The target was a YCII-related domain-containing protein.

Target sequence: MKTKSENFMKQFIIVLRYLVSIETVDKHVTAHREYLSQGYEQKILLASGPQEPRTGGIFIARAKSRNEMESFCRQDPFYSNGVAEYQILEWNPVKFQKEFEFWL

Starting minibinder sequence: GRERELAEAQEKRAQAEVVHGEARPYLERKHAKEIAAAPDPEKARREGEEKLEKHRATRESEFRDYDEKIAALQQ

Predicted starting complex, target first:
């Protein structure tokens, strides 16, 4: 019988690297943010935002599998328009503030 | 003014050239690694070529826009 932690969603940090100028990124930001709203509604995304300096972005996310995480990322208008490339980093949170437990 | 707008457009175009000069080799290296590691290398090759094509199309649109703006400001 599997433990509760073995049945939970996998945890990911996703690092976007912009492949085009900031001016072109900005032309796609509205569609990108609208798409991300769906990720928040589906509880796929915990947080997202641009890096500082603004060379890319970060998602803090979860999914049942890496394949599902990849599928979510491939549907982002930033990805489908060649604006950004994604590095999907699965990780195991072993030390964290208690408030993060709701996400695990 | 017009002179300031032209200088700004030229600088943004130059910066875009730097961004694209770094982005394309990065994508090509990542694509080669993905093919080498893929259980189905032909599928990985097709998917990577599609990504490279989308990037090229967006790049072409970006530089066309800059070139048109710069030409208009120079007249």
């Amino acid at each position: 019988m599997k433990t509760k932690s073995e049945n939970f969603m996998k945890q990911f940090i996703i690092v976007l690297r912009y492949l085009v100028s900031i001016e072109t990124v900005d032309k796609h930001v509205t569609a990108h943010r609208e798409y991300l709203s769906q990720g928040y509604e589906q509880k796929i995304l915990l947080a997202s935002g641009p890096q500082e300096p603004r060379t890319g972005g970060i998602f803090i996310a979860r999914a049942k599998s890496r394949n599902e995480m990849e599928s979510f990322c491939r549907q982002d208008p930033f990805y489908s328009n060649g604006v950004a490339e994604y590095q999907i980093l699965e990780w195991n949170p072993v030390k964290f503030q208690k408030e993060f437990e709701f996400w695990l | 003014g017009r002179e300031r707008e032209l200088a700004e457009a030229q600088e943004k175009r130059a910066q875009a050239e730097v961004v694209h000069g770094e982005a394309r080799p990065y994508l090509e290296r990542k694509h080669a690694k993905e093919i080498a590691a893929a259980p189905d290398p032909e599928k990985a090759r097709r998917e990577g070529e599609e990504k490279l094509e989308k990037h090229r199309a967006t790049r072409e649109s970006e530089f066309r826009d800059y070139d048109e703006k710069i030409a208009a400001l120079q007249q």

All structures and binding effects described here were predicted by a model, and experiments might show otherwise.

The first variant, K51F in the binder's second helix, was expected to be a much stronger binder than the starting design. The lysine had rested against target Y79 and formed a salt bridge with target E85. Phenylalanine gave up the salt bridge but kept Y79 and also reached target L19 and G82, which suggested that this patch rewarded nonpolar coverage more than charge pairing. Nearby, binder H55 moved its hydrogen bond from the backbone of target L19 to that of G82, and binder K54 met target N81, while binder L27 and K30 lost contacts with target E85 and Y86, respectively. K51F was kept, and this variant became the reference, the design on which further mutations were made and judged.

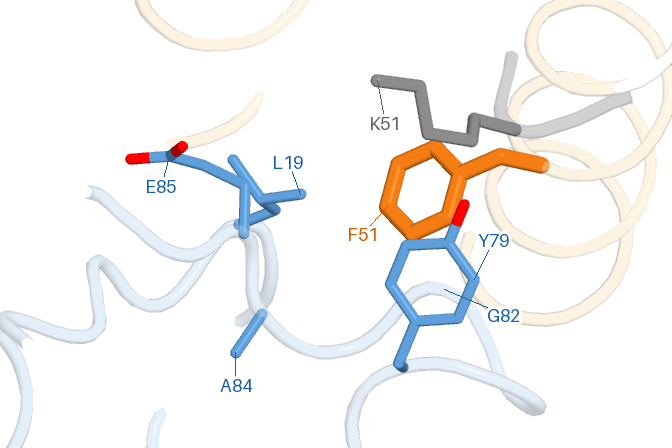
K51F among target L19, Y79, G82, A84 and E85, with the old side chain in gray, the new one in orange and the target's residues in blue. These views use one predicted model apiece and draw its polar contacts as dashes; the text counts only contacts that most of the models share.

E62K, further along the second helix, gave a much weaker predicted binder than the reference. The glutamate had formed hydrogen bonds with the backbone of target S21 and the side chains of S21 and T24, where a loop leads into a helix. With lysine, the binder could not be placed reliably. A carboxylate can accept hydrogen bonds from backbone amides and hydroxyls, whereas a charged amine cannot, a likely reason for the loss.

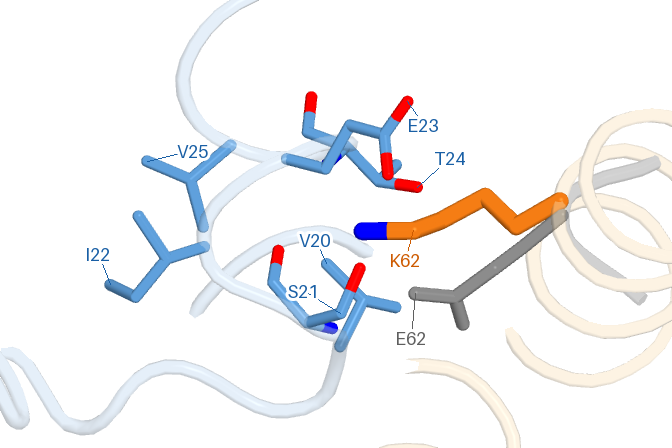
E62K laid onto the reference pose, near target S21, E23 and T24.

With V19I, in the first helix, predicted binding was about the same. Valine had touched target V20, and the larger isoleucine extended to target L19 and S21, while binder K54 lost touch with target S80. The wider contact brought no evident benefit, and valine stayed.

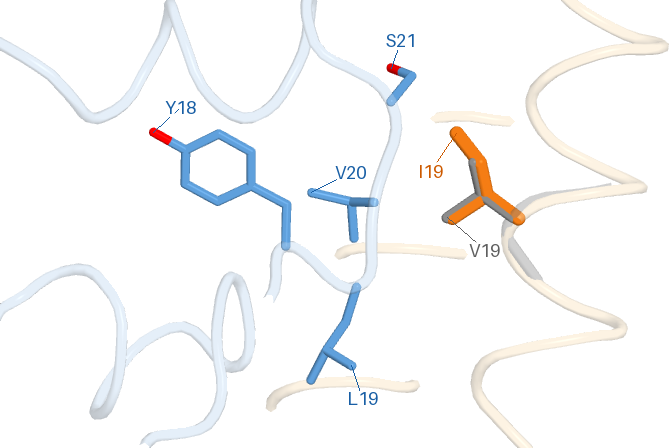
V19I beside target Y18, L19, V20 and S21.

The E62Q variant was expected to bind much more weakly. The binder adopted a different pose, in which glutamine lay against target Y79 and hydrogen-bonded to its backbone, replacing the bonds to S21 and T24. Because glutamine is close to glutamate in size and shape, the result pointed to the charged carboxylate as the feature that suited the original site.

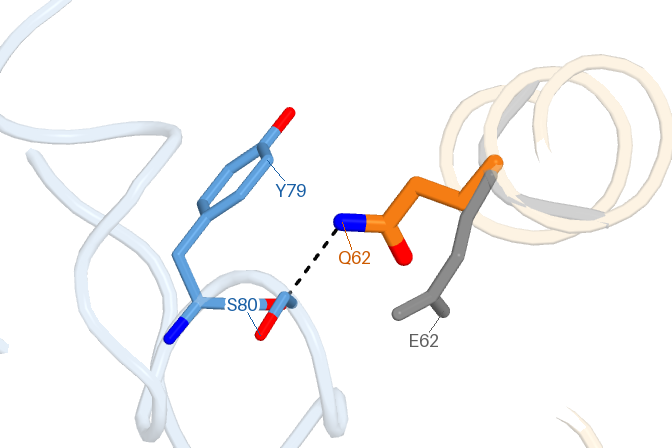
E62Q near target Y79 and S80, with the old binder laid onto the new pose.

A23W, in the first helix, made for a much weaker binder in the prediction. Alanine had sat against target L19. Tryptophan kept that contact, reached target R17 and hydrogen-bonded to the backbone of Y18, but binder V19 parted from target V20 and binder Y26 from target R17. The bulky ring probably disturbed the close approach that a methyl group had allowed.

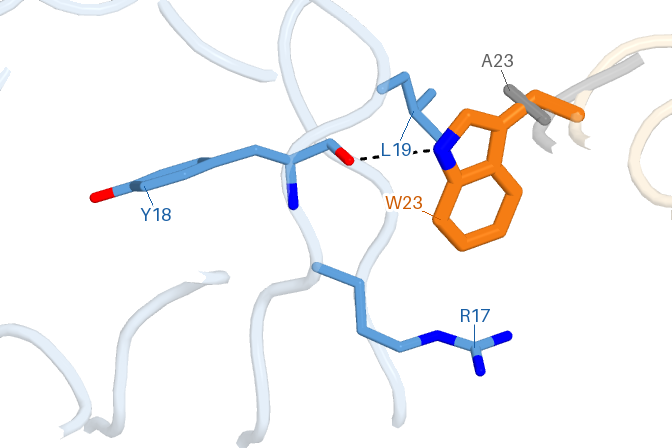
A23W alongside target R17, Y18 and L19.

A weaker binder was expected from V19E. Where valine had met target V20, glutamate found no lasting partner, and binder A23 lost target L19. Binder H55 switched its hydrogen bond from target G82 to L19, and binder R59 engaged target L19 and V20, without making up the difference. A carboxylate was plausibly a poor match for this largely nonpolar stretch of loop.

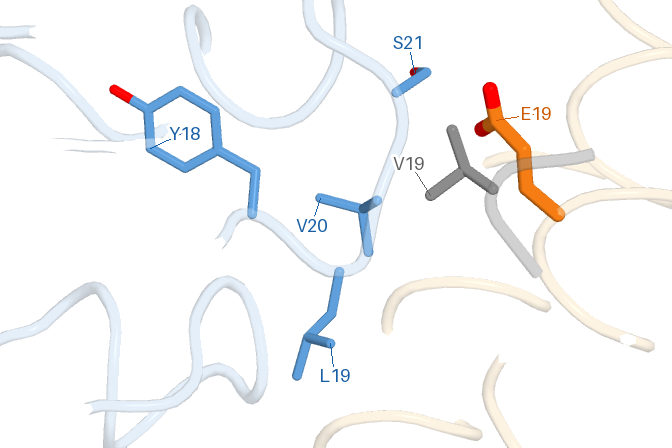
V19E with the target segment from Y18 to S21.

V19M left the expected binding essentially unchanged. Methionine retained the contact with target V20 and added L19, while binder A23 and Y26 lost their contacts with target L19 and R17, respectively. A flexible nonpolar chain seemed acceptable here, with gains and losses perhaps cancelling, and the mutation was not kept.

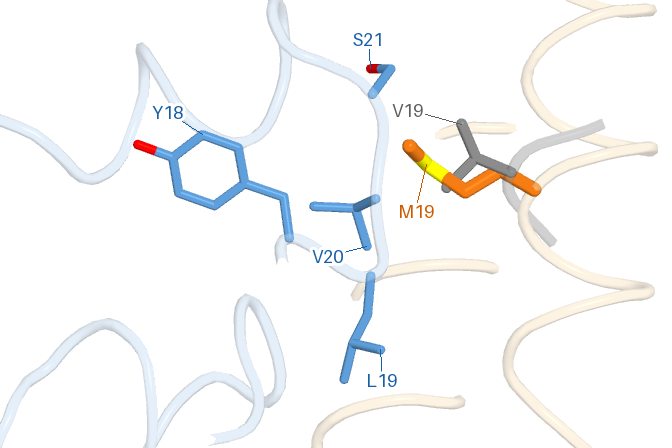
V19M next to target Y18, L19, V20 and S21.

The variant carrying A16L, in the first helix, was predicted to be a weaker binder. Alanine and leucine alike only grazed target S21, so the direct contacts did not explain the result. Elsewhere, binder E62 gained contact with target V20, and the hydrogen bond from binder H55 moved from the backbone of target G82 to that of L19, hinting at a small shift in how the binder sat.

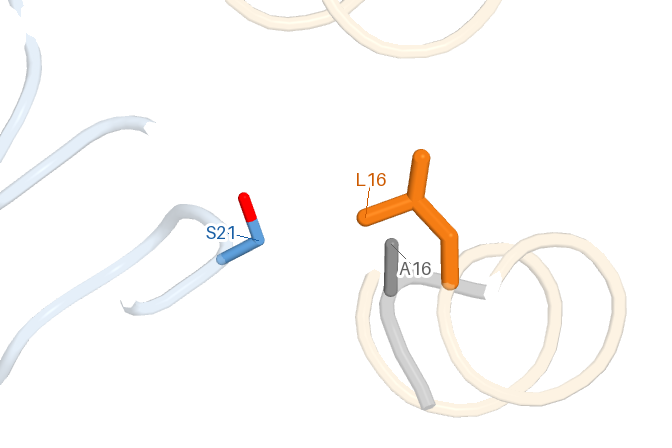
A16L and target S21.

D65Y, in the second helix, also lowered the expected binding strength. Aspartate had formed a salt bridge with target K27, whereas tyrosine made no persistent contact, and binder E62 lost its hydrogen bond to the backbone of target S21. The charge pair appeared useful in itself and may have steadied the neighbouring glutamate.

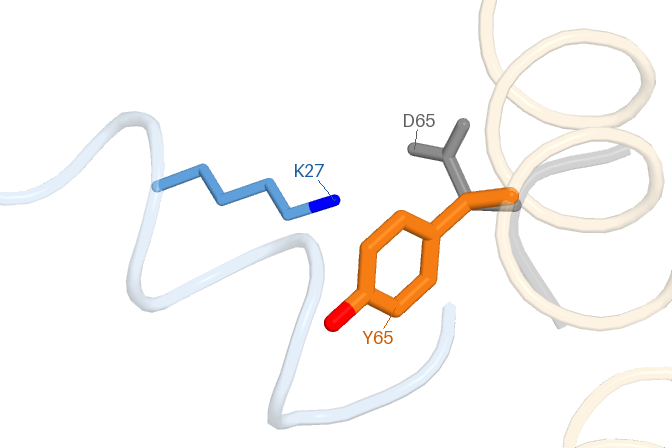
D65Y and target K27.

For E62I, the prediction was a much weaker binder. No dependable arrangement of the complex emerged. Isoleucine has no side-chain group able to hydrogen-bond with target S21 or T24, and its branched hydrocarbon was apparently no substitute.

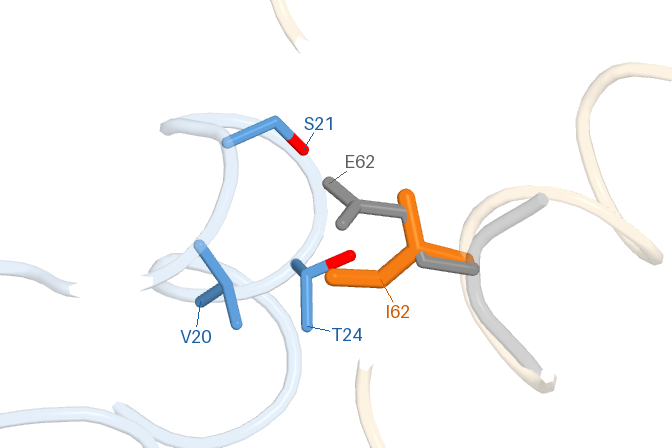
E62I superimposed on the reference pose, by target V20, S21 and T24.

H55E, in the second helix, was expected to weaken binding greatly. Histidine had lain against target L19 and G82 and hydrogen-bonded to the G82 backbone, but with glutamate the binder's position was uncertain. Histidine offers a flat ring and can donate a hydrogen bond to a backbone carbonyl. Charged glutamate does neither, which may have accounted for the loss.

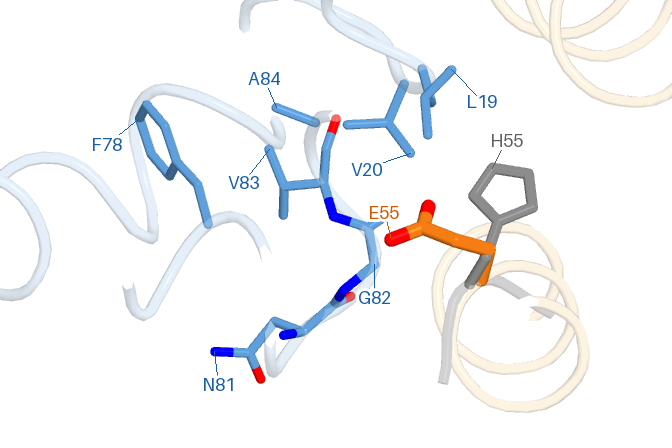
H55E laid onto the reference pose, among target L19, N81, G82 and V83.

The E22P variant, altered in the first helix, came out as a much weaker predicted binder. Both side chains made only glancing contact with target R17. Proline lacks the amide hydrogen that a helix needs, so backbone distortion was the likelier cause. Consistent with this, changes reached the second helix, where binder K54 lost target S80 and N81, and binder H55 traded its hydrogen bond with target G82 for one with L19.

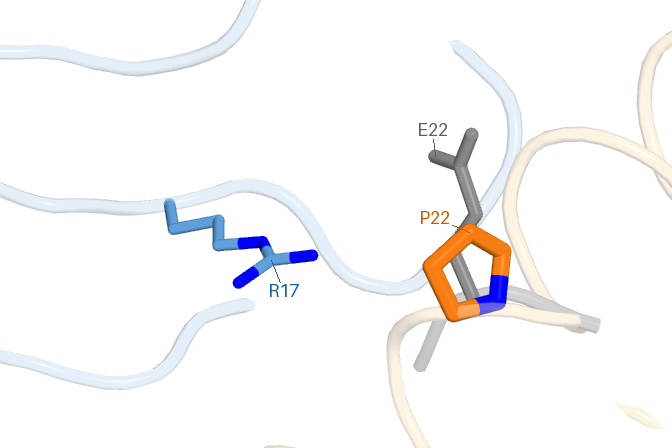
E22P and target R17.

V19R was expected to bind about as well as the reference. Arginine lay along target L19, V20 and S21, its long stem presumably standing in for valine. Binder A23 lost target L19, while binder L27 regained target E85 and binder K30 its hydrogen bond to the backbone of target Y86. The reference was unchanged.

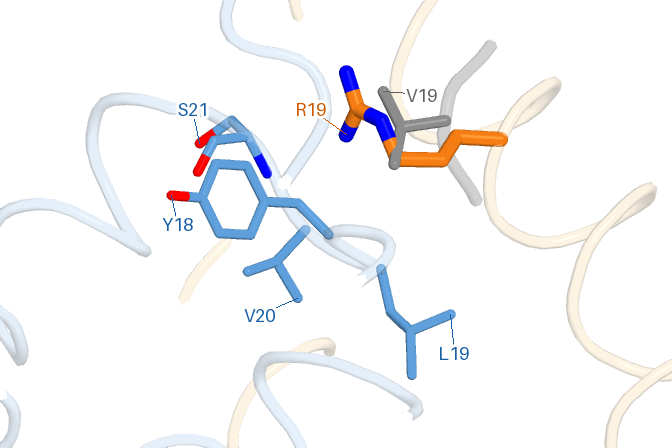
V19R alongside target Y18, L19, V20 and S21.

E62M produced a far weaker binder in the model. The complex again had no trustworthy pose. Methionine has the reach of glutamate but is a poor hydrogen-bond partner for target S21 and T24. Together with lysine, glutamine and isoleucine, it supported the inference that this site depended on the carboxylate.

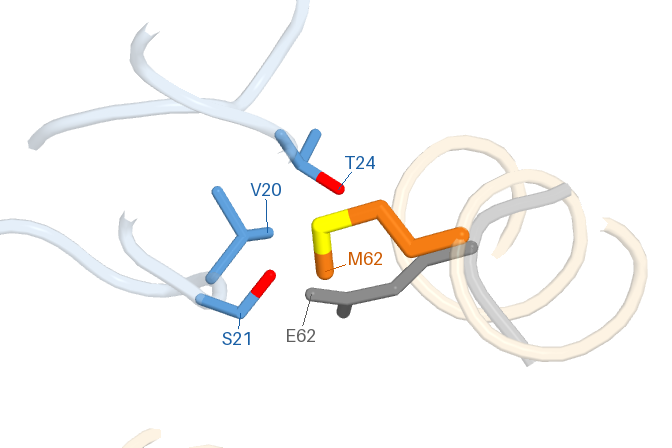
E62M placed on the reference pose, near target V20, S21 and T24.

With F51Y, the design was expected to be a weaker binder. Tyrosine preserved the ring's contacts with target L19, Y79 and G82 and added a hydrogen bond to the backbone of A84, while binder K54 lost target N81. A hydroxyl must shed water to enter an interface, and the new bond may not have repaid that cost.

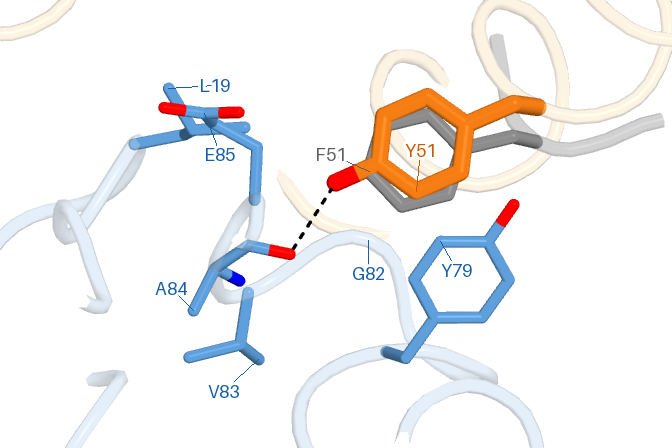
F51Y among target L19, Y79, G82 and A84.

Much weaker binding was predicted for V19Y. Tyrosine kept the contact with target V20 and added S21, with nothing lost elsewhere, so the contacts left the drop unexplained. One possibility was that a rigid ring fitted poorly where isoleucine, methionine and arginine had been accommodated.

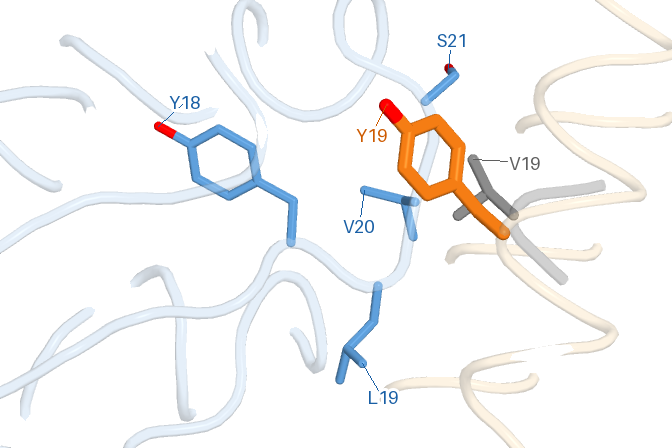
V19Y beside target Y18, L19, V20 and S21.

The H31Y variant, changed in the first helix, was expected to be a stronger binder. Histidine had made no consistent contact, whereas tyrosine leaned against target E85 and hydrogen-bonded to it, probably because its greater length brought a donor within reach of the carboxylate. Binder L27 also gained target E85, and binder F51 gained A84 and E85, although binder Y26 lost E85 and binder K54 lost target N81. H31Y was carried forward, making K51F+H31Y the reference.

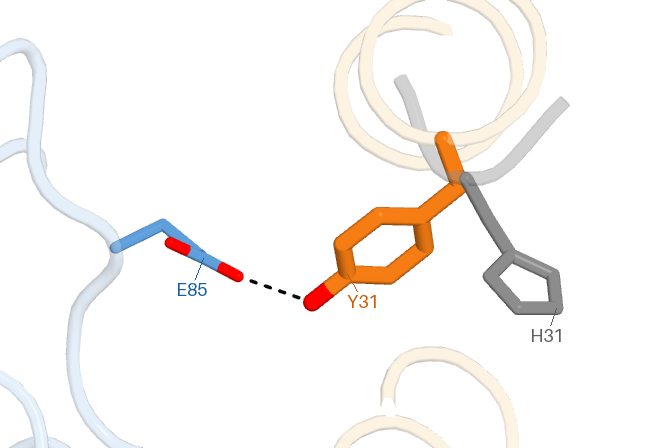
H31Y and target E85.

On this background, V19K yielded a weaker predicted binder. Lysine maintained valine's contacts with target L19 and V20, and also touched Y18 and hydrogen-bonded to its backbone. Further along the helix, however, binder Y31 lost both its hydrogen bond and its packing with target E85. The local gain seemed to have come at the expense of a more valuable interaction.

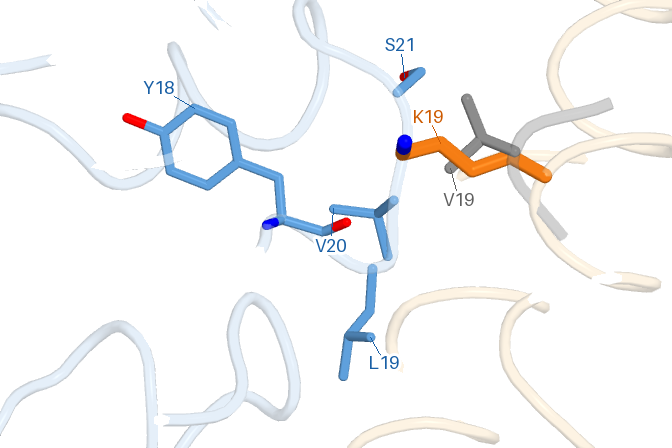
V19K with target Y18, L19, V20 and S21.

F51Y, now made in the presence of binder Y31, was expected to give a much weaker binder. The tyrosine at position 51 again hydrogen-bonded to the backbone of target A84 and still touched L19, Y79, G82 and E85. Its packing against A84 was lost, however, as was that of binder Y31 against target E85. On both backgrounds, the site appeared to prefer a ring without a hydroxyl.

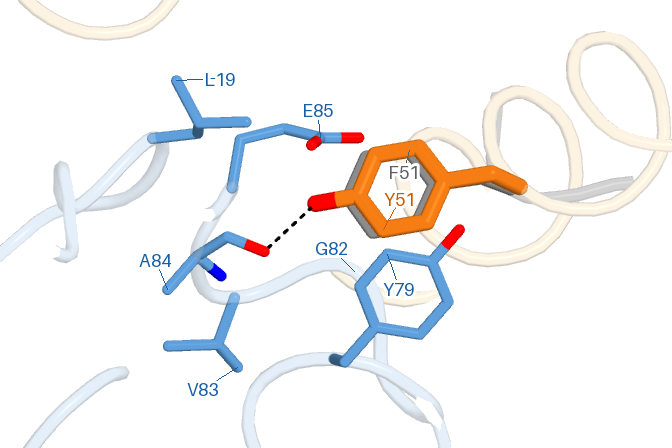
F51Y amid target L19, Y79, G82, A84 and E85.

The best design overall was K51F+H31Y, which had a confidently modelled interface and was expected to be a much stronger binder than the starting design.

Final sequence: GRERELAEAQEKRAQAEVVHGEARPYLERKYAKEIAAAPDPEKARREGEEFLEKHRATRESEFRDYDEKIAALQQ

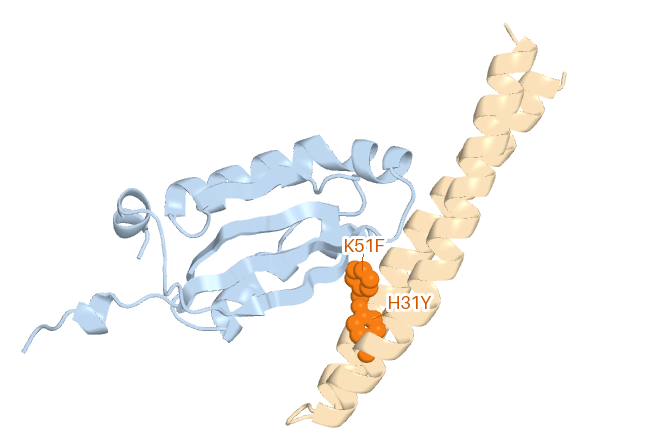
The whole final complex, with the target in pale blue, the binder in pale orange and the side chains introduced by K51F+H31Y as orange spheres.

Against this target, the predictions favored phenylalanine at binder position 51, covering the patch around target L19, Y79 and G82, and tyrosine at position 31, reaching target E85. They also favored keeping the binder's glutamate at 62 for target S21 and T24, histidine at 55 for target L19 and G82, aspartate at 65 for target K27, and a small alanine at 23 against target L19. Binder position 19 accepted valine, isoleucine, methionine or arginine about equally, but fared worse with glutamate or lysine and much worse with tyrosine.

The predictions disfavored every tested replacement of binder E62, along with added bulk at 16 or 23, proline at 22, a ring hydroxyl at 51, glutamate at 55 and tyrosine at 65. An extra hydrogen bond to the target's backbone was not enough on its own: A23W, V19K and F51Y each formed one, yet each lost contacts elsewhere and was expected to bind more weakly.